# Nanobody variants against an archaeal protein tyrosine phosphatase

The target was a protein tyrosine phosphatase from Archaea.

Target sequence: MVKRILFVCSGNIHRSPTAAKMFKDRKGFEVRSAGTSFGVLNPVGAELIRWADKIFVMEEEHREIIVRRYPEAALKITVLGIEDNYYRDDPQLKAILKEKLESYFNSQ

Starting nanobody, numbered sequentially along the chain: QLQLVESGGGLVQAGGSMRLSCAASGSISSYVMGWHRQAPGKQRELVAAIYEDQTGYDDSVKGRFTISRDNTKNTVYLQMNSLKVEDTAVYYCARIELGPPVKVYWGQGTQVTVSS

Folding the sequences together gives this model.
Amino acid sequence: MVKRILFVCSGNIHRSPTAAKMFKDRKGFEVRSAGTSFGVLNPVGAELIRWADKIFVMEEEHREIIVRRYPEAALKITVLGIEDNYYRDDPQLKAILKEKLESYFNSQ
Amino acid sequence: QLQLVESGGGLVQAGGSMRLSCAASGSISSYVMGWHRQAPGKQRELVAAIYEDQTGYDDSVKGRFTISRDNTKNTVYLQMNSLKVEDTAVYYCARIELGPPVKVYWGQGTQVTVSS
């Protein structure tokens, strides 16, 4: 069974696309990314929330934004605690993402 | 301690309707309130949630179930129509306090059994 994973940050430019790229080829997973900010190209919406089995957000504010509009997502969300300090594919960002997520993707 | 007490469960024929209630011993107005269910041998799963003026539903119940609340009575409701045998489960009320950390308060559950 394929588990569908959504990564979320504000702009969907740096943090969540980096995470999605790192894990997109993991067996048993389907991975997408989205943003919470107004006007982003790939916004969080009802279709993505329904699609996702698990949602990883970078910061607490992302969880609050999602749940205020989509209360059904409240228990699907885990907050990674990764600040907006990194460019896309930054090696330090990749190291943090691996440390926080490797056991999740390996335990499936 | 916060208490959540579900009522209204029981036996119902397929195609029928049933209304569940969840009375809270404290305020519900600023929290995510939800209904979850657990069928024998399955994981507890979301059914419906309400927060402020927004609602959300699992796809399996959309169009058949309606969540609502009365903040003055600290009570959450689940109206269940067009019931199916697959809806048979223990139904749990939840109050979800957003974090950090997230806290979930569960009721004791009420059995809903849908007979064919």

All structures, and all effects on binding, were computed by a predictive model rather than measured.

## 1. L98I and V102W

The first candidate, carrying L98I and V102W in CDR3, was predicted to bind worse than the starting nanobody, which remained the lead. Binder L98 had rested against target V67, while V102 had only grazed target R63 and L75. The mutant could not be placed reliably. Branching nearer the backbone at 98 or the bulky indole at 102 may have spoiled the fit.

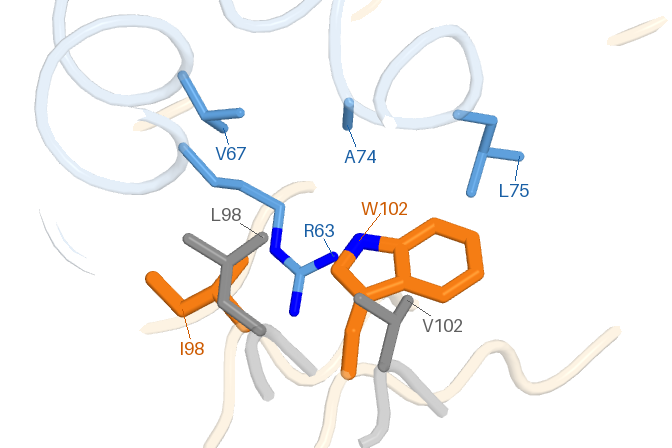
V102W and L98I laid onto the earlier pose, with old side chains in gray, new ones in orange and target R63, V67, A74 and L75 in blue. Throughout, dashed lines are the polar contacts of just the one model drawn; the discussion ignores those that don't recur across predictions.

## 2. P101I

P101I in CDR3 was predicted to boost binding greatly, and this candidate became the current lead. Neither proline nor isoleucine made a steady target contact there. Nearby, however, binder L98 gained packing against target R63, and the backbone of G99 formed a hydrogen bond to the same arginine. Removing the proline ring probably allowed the loop to settle against this helix.

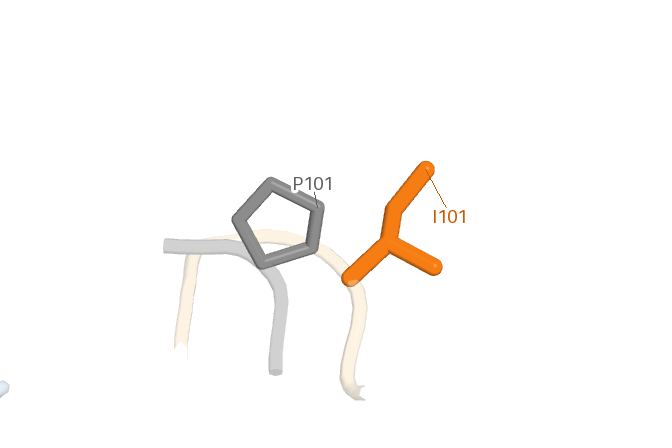
P101I, with no target residue close enough to be drawn.

## 3. I101G and V104I

Together, I101G and V104I in CDR3 came out far behind in the prediction and were discarded. Binder V104 had packed against target L75, whereas I101 had no steady partner. No dependable pose emerged. Glycine may have made the loop too flexible, or the extra carbon at 104 may have crowded L75.

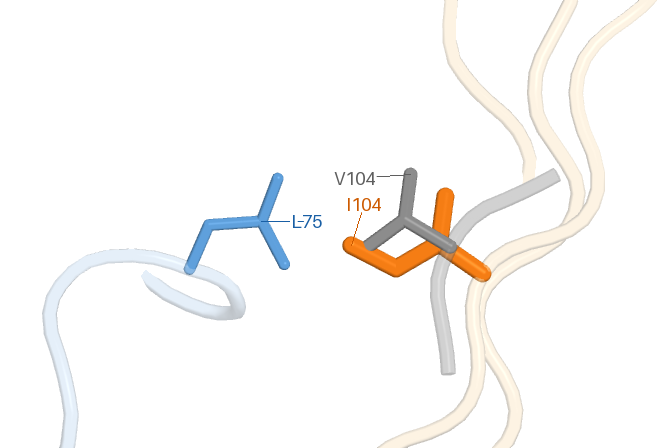
V104I beside target L75.

## 4. I50F, I96L and G99I

Combining I50F in CDR2 with I96L and G99I in CDR3 was predicted to destabilize the complex severely, so the lead stood. Binder I50 had brushed target P71, I96 had covered target A74 and L75, and G99 had supplied the backbone bond to R63. The new arrangement was uncertain, and altered shape or added bulk at any of these sites could have been responsible.

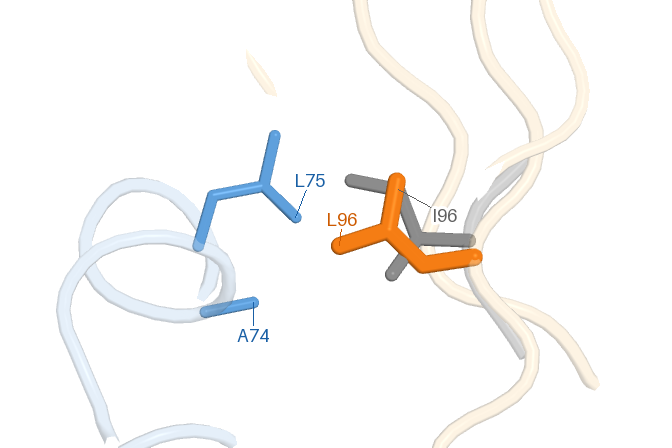
I96L beside target A74 and L75.

## 5. T55G, G99E and P100S

The candidate with T55G in CDR2 and G99E and P100S in CDR3 was predicted to bind better and became the current lead. Binder position 55 kept a light contact with target P71 but lost one with E72, and position 100 traded a light contact with target R63 for one with E60. Glutamate at 99 preserved the backbone bond to R63.

Elsewhere, binder A49 and I96 lost their packing on target E72 and A74, respectively. The contacts therefore did not explain the gain, and no single mutation could be credited.

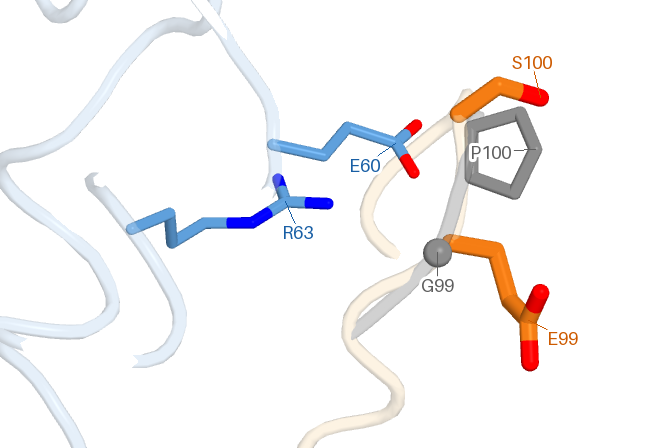
G99E and P100S near target E60 and R63.

## 6. S29K and V102H

S29K in CDR1 with V102H in CDR3 was far inferior by the score, and neither was kept. Position 29 had no steady target contact before or after. Binder H102 formed a hydrogen bond to target R63, which valine had only skimmed, but V104 lost its packing against target L75. The polar contact may have been poor compensation for that hydrophobic one.

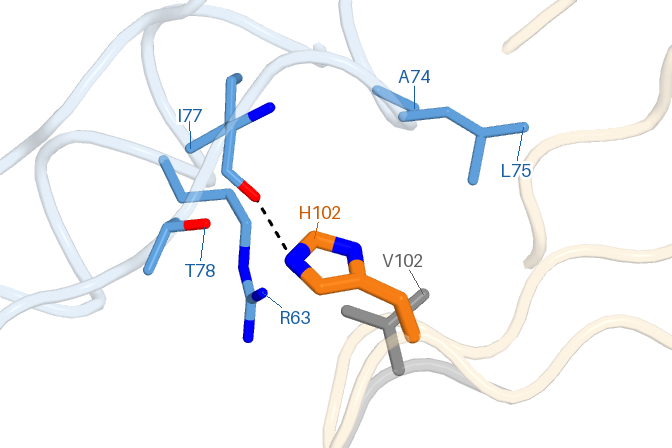
V102H among target R63, A74, L75, I77 and T78.

## 7. S30K, Q54R and S100P

Predicted binding was essentially unchanged by S30K, Q54R and S100P, one in each CDR, and the lead was retained. Like glutamine, binder R54 lay against target R69 and P71. It added a hydrogen bond to the R69 backbone but brought two positive charges together. Binder E99 lost its bond to R63 and approached the similarly charged target E60, while K30 and P100 had no steady partners. Gains and losses may have cancelled.

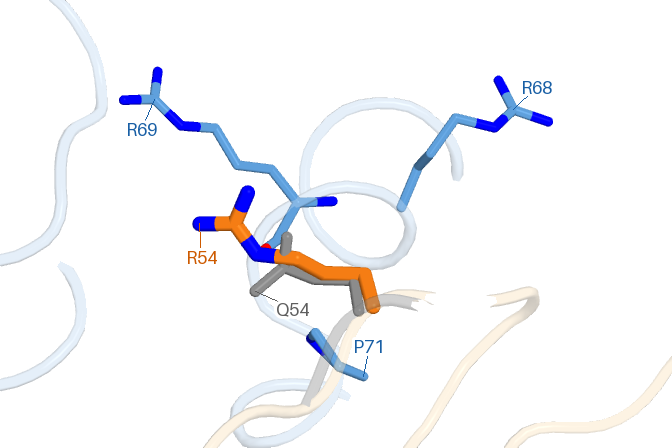
Q54R near target R68, R69 and P71.

## 8. Y51F

Y51F in CDR2 came out level in the prediction and was not adopted. Tyrosine had packed against target R68 and P71; phenylalanine kept both contacts and also reached V67. In this lead, the aromatic ring thus appeared sufficient without its hydroxyl, consistent with a surface formed by valine, proline and the aliphatic stem of arginine.

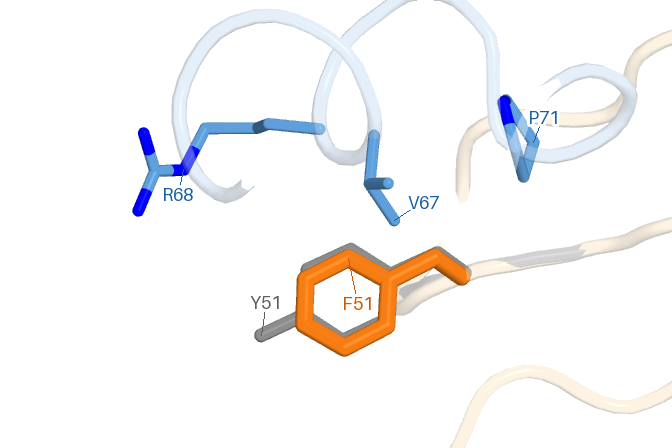
Y51F beside target V67, R68 and P71.

## 9. E52Q and E99G

E52Q in CDR2, paired with the CDR3 reversion E99G, was predicted to stabilize the complex, and both were carried forward. Binder E52 had grazed target R68, and Q52 lightly touched E64 as well. Glycine at 99 kept the bond to R63, which needed only the backbone. Both mutations removed a negative charge, possibly easing repulsion from target E60 and E64, although their effects were not separated.

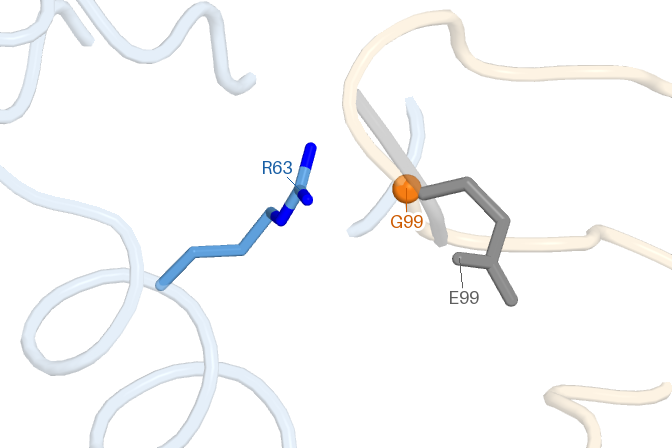
E99G beside target R63.

## 10. A49S, I50L and G99T

A49S and I50L in CDR2, together with G99T in CDR3, were predicted to diminish binding sharply and were dropped. Binder A49 had sat against target P71, with I50 at the edge of that contact and G99 bonded to R63. The candidate had no trustworthy pose. A hydroxyl beside the nonpolar proline, or a branched residue restricting the backbone at 99, were possible causes.

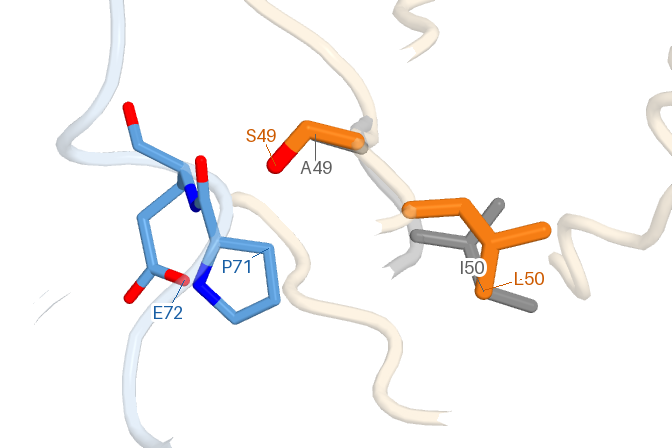
A49S and I50L near target P71 and E72.

## 11. Y51V, G55M and V102E

With Y51V and G55M in CDR2 and V102E in CDR3, the nanobody was predicted to bind far worse, leaving the lead in place. In that lead, Y51 hydrogen-bonded to target E64 and lay across E64, V67, R68 and P71, while G55 and V102 made only marginal contacts. Valine was probably too short to span this surface, but the mutant's placement was unresolved and the other mutations may have contributed.

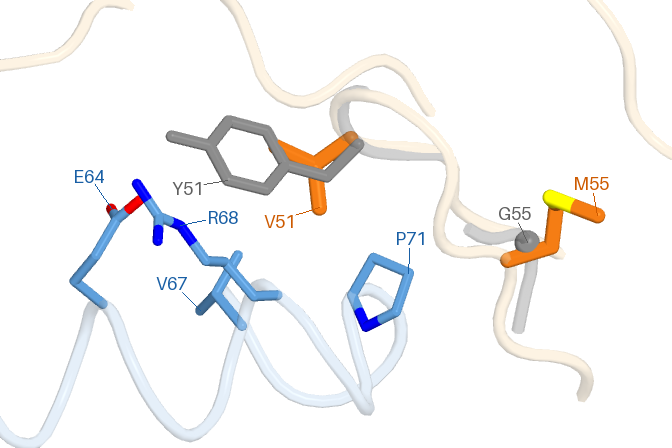
Y51V and G55M laid onto the earlier pose, with target E64, V67, R68 and P71.

## 12. G55D

On its own, G55D in CDR2 came out behind in the prediction and was rejected. Aspartate, like glycine, only brushed target P71. Binder A49 regained packing on target E72 and Q54 formed a hydrogen bond to R69, but Y51 lost both its bond and its packing with target E64. A small shift of CDR2 may have cost more at Y51 than it returned elsewhere.

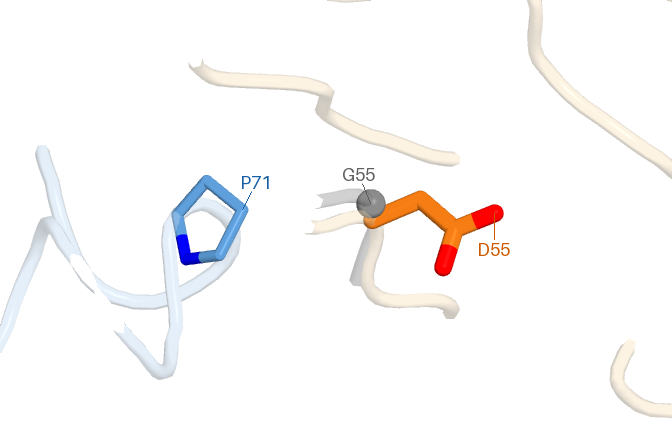
G55D beside target P71.

## 13. G56N

A large loss of binding was predicted for G56N in CDR2, so glycine was retained. It had scarcely touched target P71 and E72, whereas asparagine packed against E72 and hydrogen-bonded to it and to the R69 backbone. Binder V32 and A49 also gained packing, but Q54 lost its packing on target R68, as did framework D59 on target R50. Accommodating the side chain may have displaced the nanobody, outweighing the new bonds.

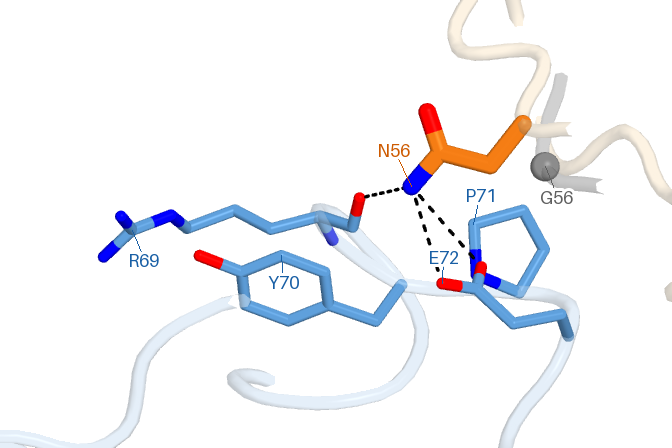
G56N near target R69, Y70, P71 and E72.

## 14. S30K, G55P and S100P

The combination of S30K, G55P and S100P, spread over the three CDRs, was comparable to the current lead by the score and did not replace it. Binder position 30 still lacked a steady contact, P55 grazed target P71 as glycine had, and P100 skimmed target R63 in addition to E60. These peripheral sites seemed able to accommodate proline.

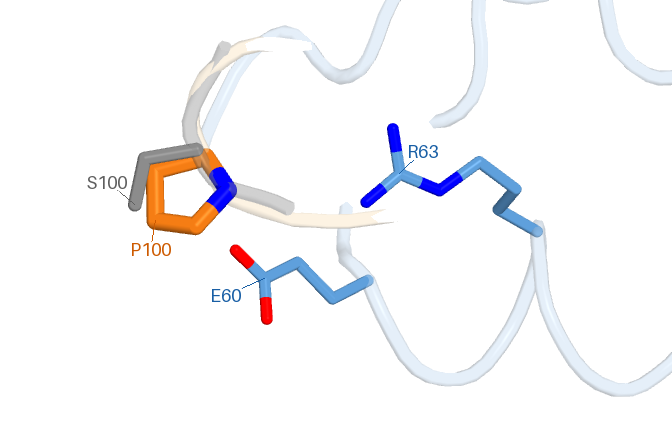
S100P near target E60 and R63.

## 15. Y51L and L98E

Y51L in CDR2 and L98E in CDR3 were predicted to destabilize the complex greatly and were set aside. Binder Y51 and L98 had shared target V67, with L98 also lying along R63. No reliable pose was obtained. Losing the aromatic ring, placing a carboxylate against valine, or both, plausibly disrupted this hydrophobic cluster.

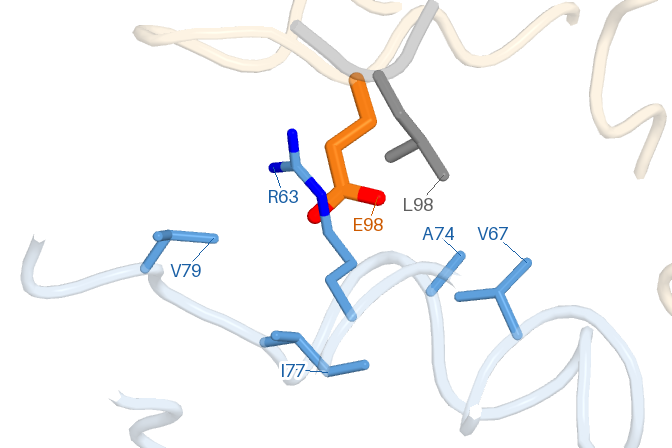
L98E laid onto the earlier pose, with target R63, V67, A74, I77 and V79.

## 16. Y51V and G55E

The CDR2 pair Y51V and G55E fell far behind in the prediction, and the lead was unchanged. The mutant's binding mode was uncertain. Valine lacked the ring and hydroxyl that had engaged the target from E64 to P71. However, glutamate added a negative charge near P71, where aspartate alone had been unfavorable, so Y51V could not take all the blame.

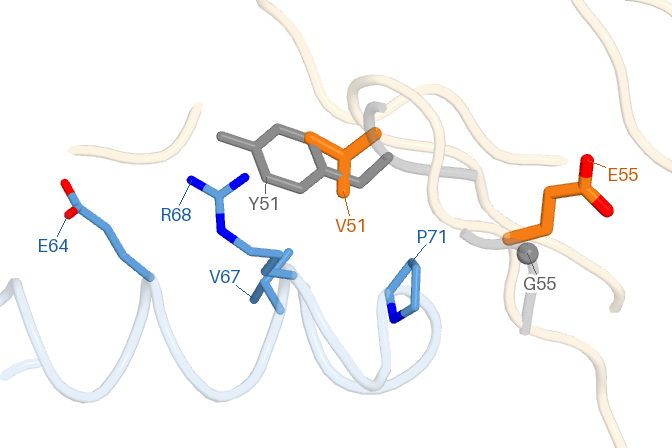
Y51V and G55E near target E64, V67, R68 and P71.

## 17. Y51S, G55A and Y57P

The candidate bearing Y51S, G55A and Y57P in CDR2 was predicted to bind far worse and was not kept. Beside the broad contact of Y51, binder G55 and Y57 had lightly touched target P71 and E72, respectively. The mutant could not be positioned with confidence. Serine probably left the tyrosine's site unfilled, and proline may also have distorted the backbone.

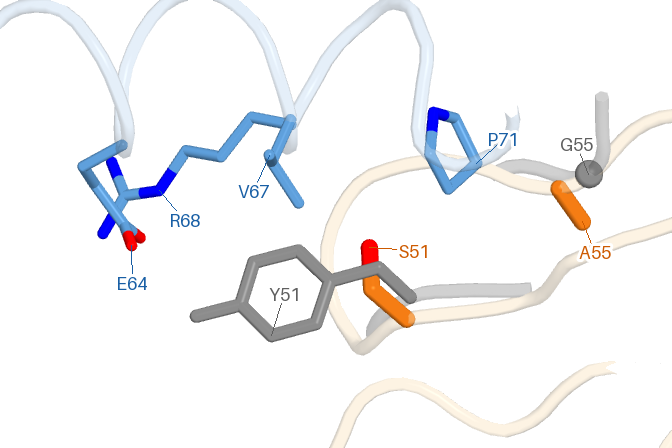
Y51S and G55A laid onto the earlier pose, with target E64, V67, R68 and P71.

## The final design and the target's preferences

Candidate 9 was the best overall and was predicted to bind far better than the start, from which it differed by E52Q, T55G, P100S and P101I.

Final sequence: QLQLVESGGGLVQAGGSMRLSCAASGSISSYVMGWHRQAPGKQRELVAAIYQDQGGYDDSVKGRFTISRDNTKNTVYLQMNSLKVEDTAVYYCARIELGSIVKVYWGQGTQVTVSS

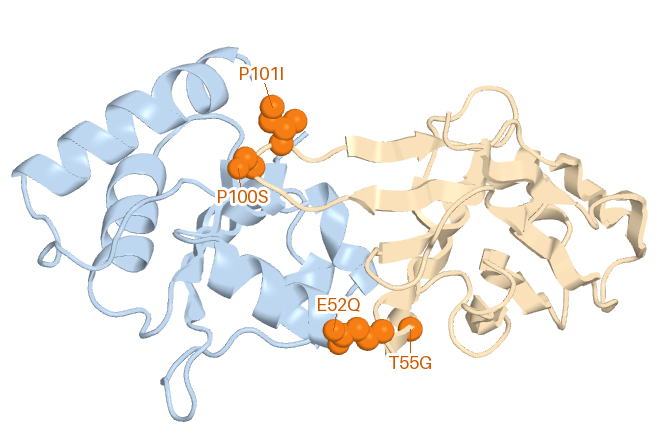
The final complex, with the target in pale blue, the binder in pale orange and side chains that differ from the start as orange spheres.

The predictions favored largely nonpolar packing across the target's helical surface. In CDR2, this meant an aromatic residue at 51 over target V67, R68 and P71, flanked by a small A49 and by Q54. In CDR3, it meant leucine at 98 against target R63 and V67, aliphatic I96 and V104 against L75, and a backbone at 99 able to bond to R63. Binder V32 on target A74, framework L46 on E72 and a salt bridge from D59 to target R50 completed the modelled interface, although these positions were never varied.

The clearest predicted gain came from isoleucine in place of proline at 101, apparently through loop shape. The predictions disfavored aspartate at 55 and asparagine at 56 individually. They also disfavored combinations that removed the ring at 51, replaced the aliphatic residues at 96, 98, 102 or 104, or put a β-branched residue at 99. Added hydrogen bonds brought no predicted benefit when established contacts were lost with them.